# Side-chain replacements in a minibinder against a putative metallo-hydrolase

The target was a putative metallo-hydrolase from Candidatus Hydrogenedentes, possibly a single domain of the protein.

Target sequence: MEITVFPVTPFYTNCYVVKEGDEAIVIDPGEATPELKKYLSGCSVTMILNTHCHCDHSGGNAEIVALTGAPLVCHEADLPLLNTLSEQGSMFGVYFPPSPAPDRFINHGDTITVGGTVFQVRHTPGHSPGHVVLITDGIALVGDVLFSGSVGRTDLPGGSMRQLLKSIREQLLDLPDDTVVYSGHGPETTIGKERRSNPFLVN

Starting minibinder, 77 residues: MDERLEILENALYELVEELFDNKPGGITSDDKKKLRKEFRRLIKEYVPDPREASEVLNELIAYLNYRIYLREERRRQ

The starting binder engaged the target mainly through helix 3, which lay across several loops and part of a helix. Binder Pro50 and Arg51 rested against target Tyr12. Further along, binder Asn58, Ile61, Ala62 and Asn65 met the target loop carrying Val151, Arg153 and Thr154. Binder Tyr63, Tyr66 and Tyr69 covered a largely hydrophobic surface that included target Met161, Leu165 and Phe200. Salt bridges joined binder Glu73 to target Arg162, and binder Arg36, in helix 2, to target Asp155.

All structures and outcomes here were computed from models of the interface, and none was measured. Each replacement was made in the binder and compared with the current lead, meaning the best design up to that point.

## 1. p.Tyr66Met

The p.Tyr66Met variant showed greatly reduced predicted binding. Binder Tyr66, in helix 3, had lain against target Leu165 and Phe200 and hydrogen-bonded to target Asn203. With methionine, the binder could not be placed reliably. Methionine is hydrophobic but flexible, so it probably made a poor substitute for a broad, rigid ring. The starting design remained the current lead.

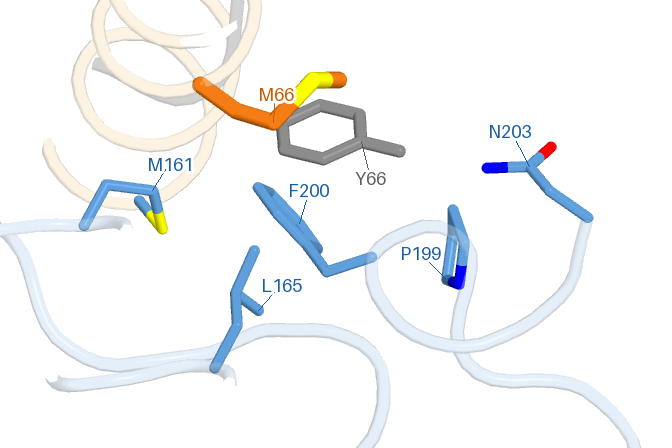
The p.Tyr66Met variant is overlaid on the earlier pose, with the old side chain gray, the new one orange, and target Met161, Leu165, Pro199, Phe200 and Asn203 blue. These views use one predicted model apiece and draw its polar contacts as dashes; the text counts only contacts that most of the models share.

## 2. p.Tyr66Leu

In the model, p.Tyr66Leu seemed to diminish affinity sharply, and it was dropped. Again, no dependable arrangement of the complex emerged. Leucine, like methionine, lacks both the ring that met target Leu165 and Phe200 and the hydroxyl, which suggested that hydrophobicity alone was insufficient here.

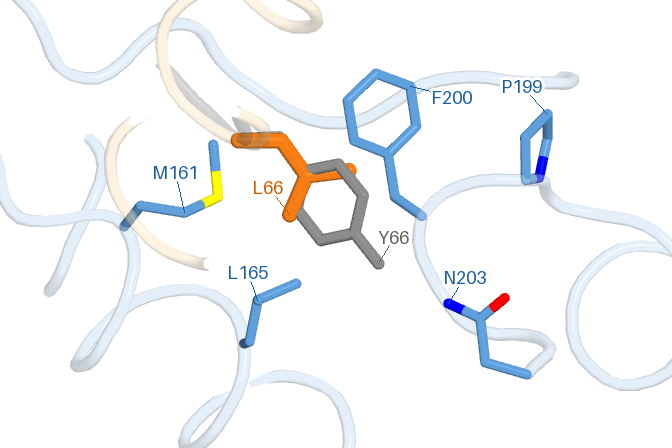
The p.Tyr66Leu variant is overlaid on the earlier pose beside target Met161, Leu165, Pro199, Phe200 and Asn203.

## 3. p.Tyr69Met

Taken alone, p.Tyr69Met was predicted to bind far less tightly than the current lead, and it was discarded. Binder Tyr69, a turn beyond Tyr66, had covered Met161, Arg162 and Leu165 on the target helix. The variant's position was too uncertain to assign new contacts. A thin methionine chain may have been unable to span the surface that a flat ring covered.

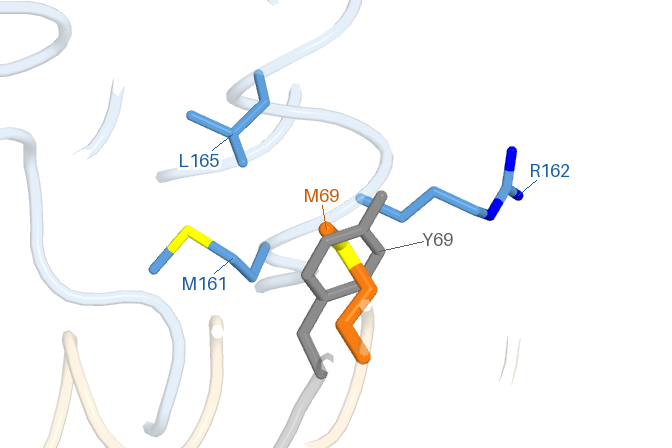
The p.Tyr69Met replacement is shown with target Met161, Arg162 and Leu165.

## 4. p.Glu73Ile

The computed effect of p.Glu73Ile on binding was a large reduction, so the current lead stood. Binder Glu73, late in helix 3, had formed a salt bridge with target Arg162. Isoleucine cannot pair with that charge, and it would also leave binder Arg76 near target Arg162 with less negative charge to offset them. That explanation remained an inference, since the variant gave no trustworthy complex.

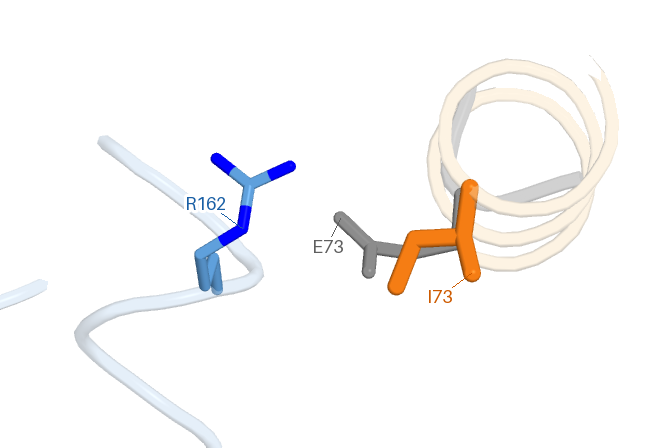
The p.Glu73Ile variant is superimposed on the earlier pose next to target Arg162.

## 5. p.Ala62Lys

In the modelled complex, p.Ala62Lys was an affinity-reducing change and was not kept. Binder Ala62, midway along helix 3, had nestled against target Val151 and Phe200. Lysine hydrogen-bonded to target Ser150 and the Val151 backbone, and leaned on target Arg153 and Phe200. Hydrogen bonds also appeared from binder Arg51 to target Tyr12 and from binder Glu59 to target Ser150.

However, binder Asn58 lost its hydrogen bond to target Arg153, binder Ile61 lost its packing there, and binder Asn65 lost its bond to the target Thr154 backbone. The longer side chain apparently gained its interactions at the expense of its neighbours' fit.

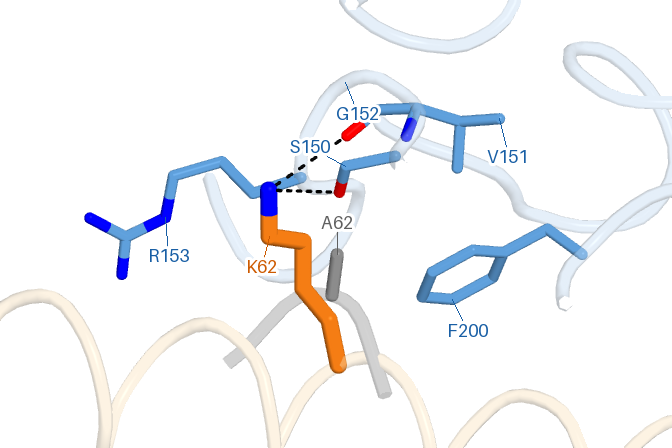
The p.Ala62Lys replacement is shown among target Ser150, Val151, Gly152, Arg153 and Phe200.

## 6. p.Arg51Lys

The p.Arg51Lys variant showed much weaker predicted binding and was set aside. Binder Arg51, early in helix 3, had rested on target Tyr12, whereas the lysine variant had no well-defined placement. Since the charge was preserved, arginine's reach or its flat guanidinium group, which suits aromatic partners, was probably what mattered.

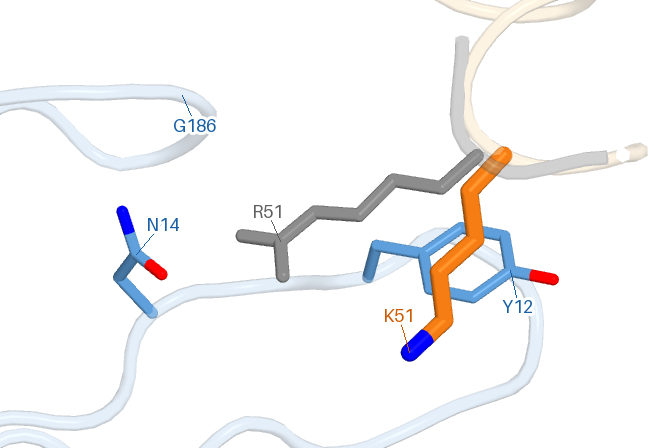
The p.Arg51Lys variant is overlaid on the earlier pose with target Tyr12, Asn14 and Gly186.

## 7. p.Asn58Gln

By prediction, p.Asn58Gln seemed to diminish affinity, and asparagine stayed. Binder Asn58 had hydrogen-bonded to target Arg153 from helix 3. Glutamine offers the same amide one carbon further out, which may have spoiled the geometry, although the resulting complex was too uncertain to confirm this.

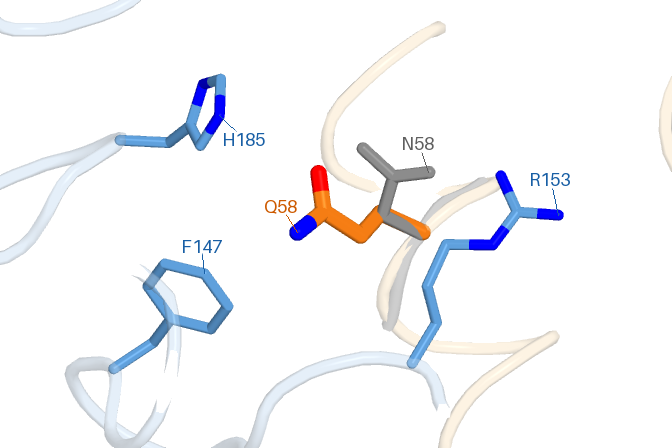
The p.Asn58Gln replacement appears with target Phe147, Arg153 and His185.

## 8. p.Ala62Arg

On its own, p.Ala62Arg was expected to bind far less tightly than the current lead, and it was rejected. Alanine had fitted against target Val151 and Phe200, but arginine yielded no convincing binding mode. Together with the lysine result, this suggested that long, positive side chains were poorly accommodated, whether through crowding or proximity to target Arg153.

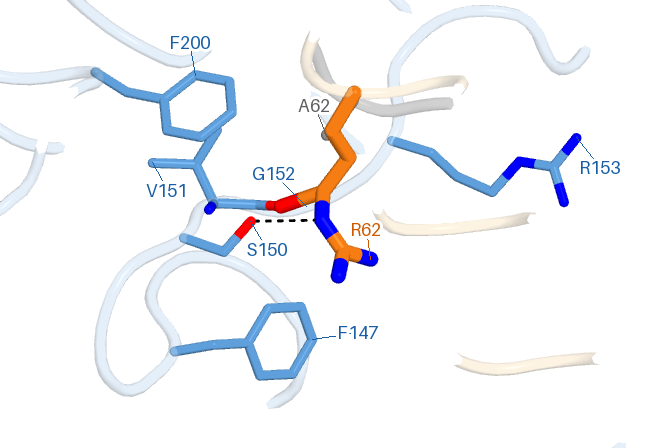
The p.Ala62Arg replacement appears with target Phe147, Ser150, Val151, Gly152, Arg153 and Phe200.

## 9. p.Pro50Lys

Judged against the current lead, the predicted effect of p.Pro50Lys on binding was an improvement. Binder Pro50 had sat against target Tyr12 near the start of helix 3, while lysine only grazed that ring. Hydrogen bonds from binder Asn65 to the target Thr154 side chain and from binder Tyr66 to target Asn203 also disappeared. These contact changes did not explain the gain. The variant became the current lead.

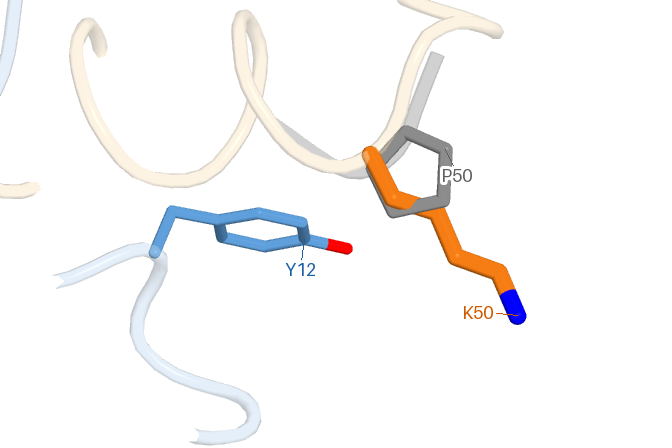
The p.Pro50Lys replacement is shown beside target Tyr12.

## 10. p.Ile61Phe

For the modelled complex, p.Ile61Phe was a strongly affinity-reducing change and was abandoned. Binder Ile61, in helix 3, had contacted target Arg153, and phenylalanine touched both that residue and target Asp155. Binder Asn65 regained its hydrogen bond to target Thr154, but binder Arg51 lost one that it made to target Asn14 in the current lead. A bulky ring against this charged loop may have shifted the helix unfavorably.

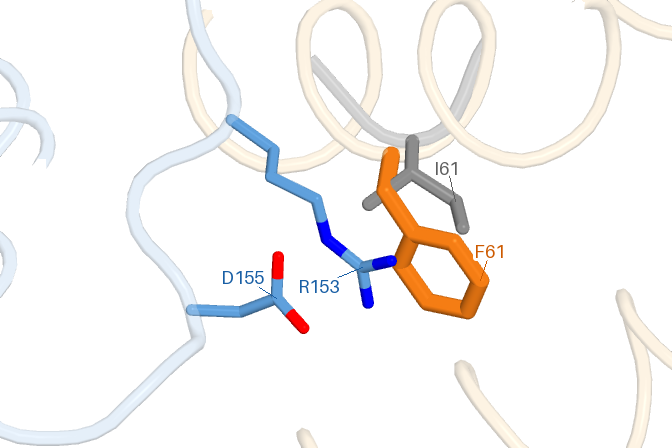
The p.Ile61Phe replacement is shown with target Arg153 and Asp155.

## 11. p.Ile61Glu

The p.Ile61Glu variant showed essentially unchanged predicted binding. Glutamate kept the packing against target Arg153 but brought a negative charge close to target Asp155, while binder Lys50 settled against target Tyr12. Favorable and unfavorable effects may have cancelled. The position apparently tolerated charge better than aromatic bulk, and the current lead kept Ile61.

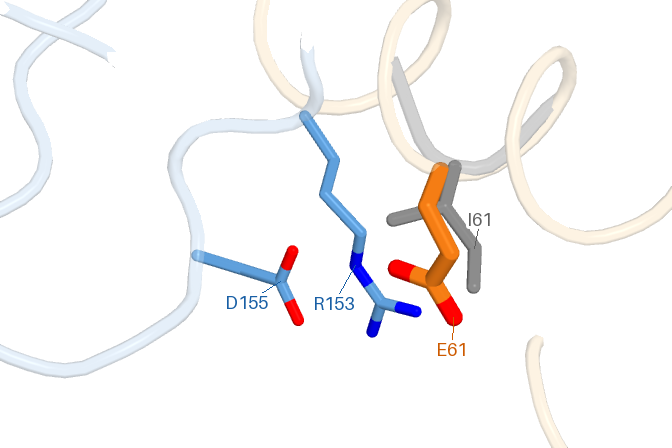
The p.Ile61Glu replacement is shown with target Arg153 and Asp155.

## 12. p.Glu55Phe

In the prediction, p.Glu55Phe seemed to enhance affinity. Binder Glu55, in helix 3, had hardly reached target Gly186. Phenylalanine lay against target Phe147, His185, Gly186 and Pro187, a loop surface of rings and exposed backbone that suits an aromatic partner. Covering this little-used patch was the likely source of the gain. Phe55 joined Lys50 in the current lead.

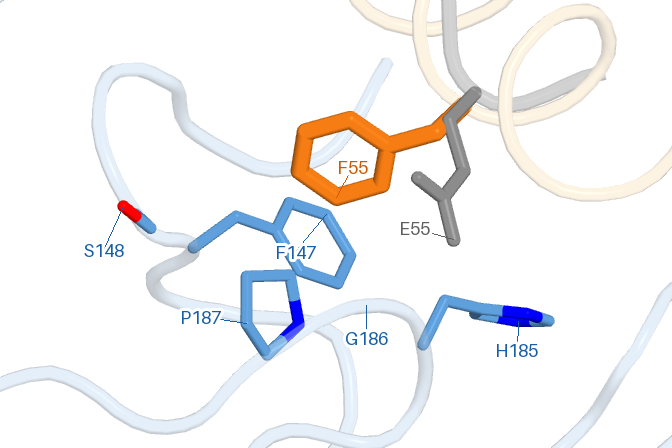
The p.Glu55Phe replacement appears with target Phe147, Ser148, His185, Gly186 and Pro187.

## 13. p.Leu60Met

Taken alone, p.Leu60Met was predicted to bind more tightly than the current lead. Neither leucine nor methionine at this helix 3 position made a persistent contact with the target, so the contacts offered no explanation. An effect on the binder's own packing was possible but unproven. Met60 was carried forward with Lys50 and Phe55.

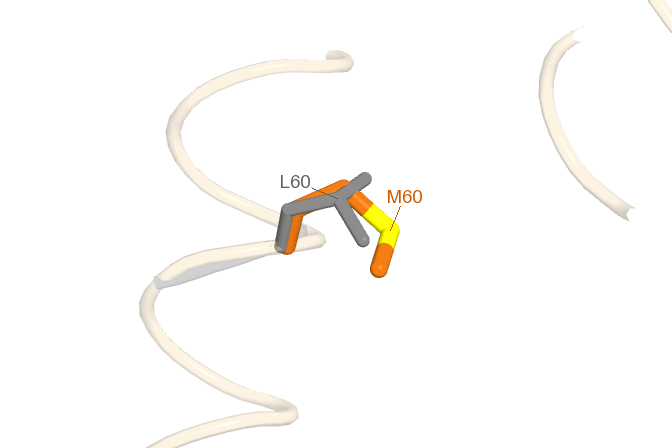
The p.Leu60Met replacement is shown with no target residue near enough to draw.

## 14. p.Lys50Trp

The computed effect of p.Lys50Trp on binding was a large reduction, and lysine was retained. Where binder Lys50 had brushed target Tyr12, tryptophan hydrogen-bonded to the backbone of target Pro10. Binder Arg4 and Ile7 gained contacts with target Pro10 and Phe92, respectively. Meanwhile, binder Ser54 left target Tyr12, and binder Phe55 lost target Gly186 and Pro187. The binder seemed to have tilted toward another surface, partly unseating Phe55.

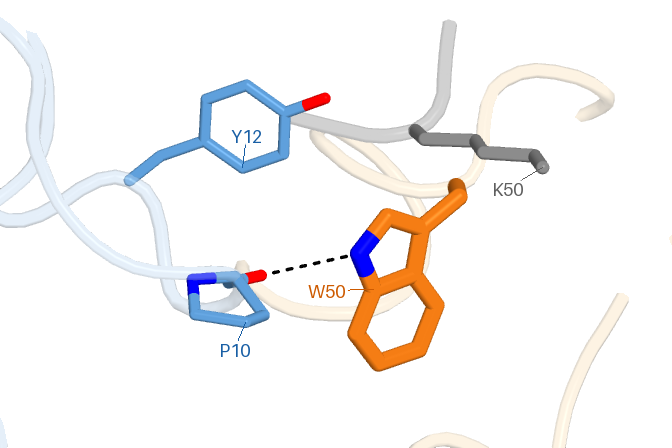
The p.Lys50Trp replacement is shown with target Pro10 and Tyr12.

## 15. p.Ser54Val

In the modelled complex, p.Ser54Val was a strongly affinity-reducing change and was not adopted. Valine touched target Tyr12 from helix 3, as serine had. Elsewhere, binder Arg4 gained packing and a backbone hydrogen bond at target Pro10, and binder Ile7 reached target Phe92, while binder Phe55 lost target Phe147, His185 and Gly186. The bulkier, branched side chain may have forced a shift like that seen with Trp50.

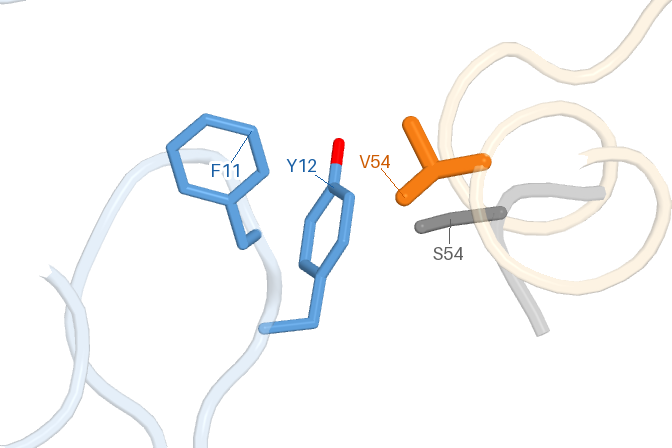
The p.Ser54Val replacement is shown with target Phe11 and Tyr12.

## The final design and what the target favored

The best design was p.Pro50Lys + p.Glu55Phe + p.Leu60Met. Its predicted binding was far better than that of the start, and its interface was modelled with confidence.

Final sequence: MDERLEILENALYELVEELFDNKPGGITSDDKKKLRKEFRRLIKEYVPDKREASFVLNEMIAYLNYRIYLREERRRQ

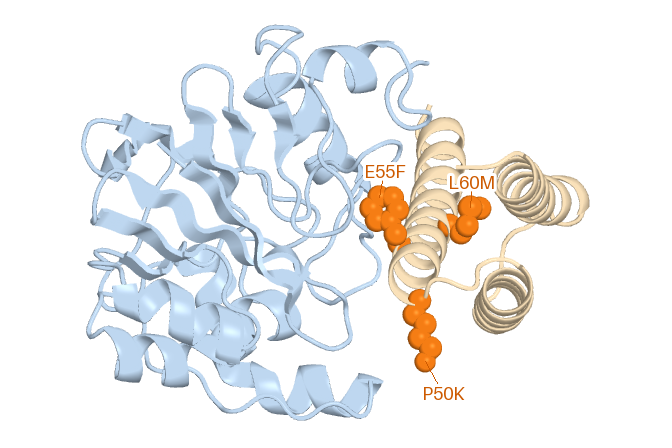
The final complex is shown with the target pale blue, the binder pale orange, and the side chains that differ from the start as orange spheres.

The predictions favored a helix with aromatic side chains in specific places: binder Phe55 on target Phe147 and His185 to Pro187, binder Tyr66 on target Met161, Leu165 and Phe200, and binder Tyr69 across the target helix. They also favored keeping binder Arg51 against target Tyr12, the short amide of binder Asn58 at target Arg153, and the negative charge of binder Glu73 at target Arg162. Binder Tyr63 and Asn65 stayed in contact but were never varied.

Small residues were preferred at binder positions 54 and 62, while position 61 accepted isoleucine or glutamate. Binder Lys50 and Met60 were favored for reasons the contacts left open. The replacements to avoid, by these predictions, were methionine or leucine for Tyr66, methionine for Tyr69, long positive side chains at 62, and large aromatic rings at 50 or 61. New contacts tended to be a poor trade when they displaced those already made along helix 3.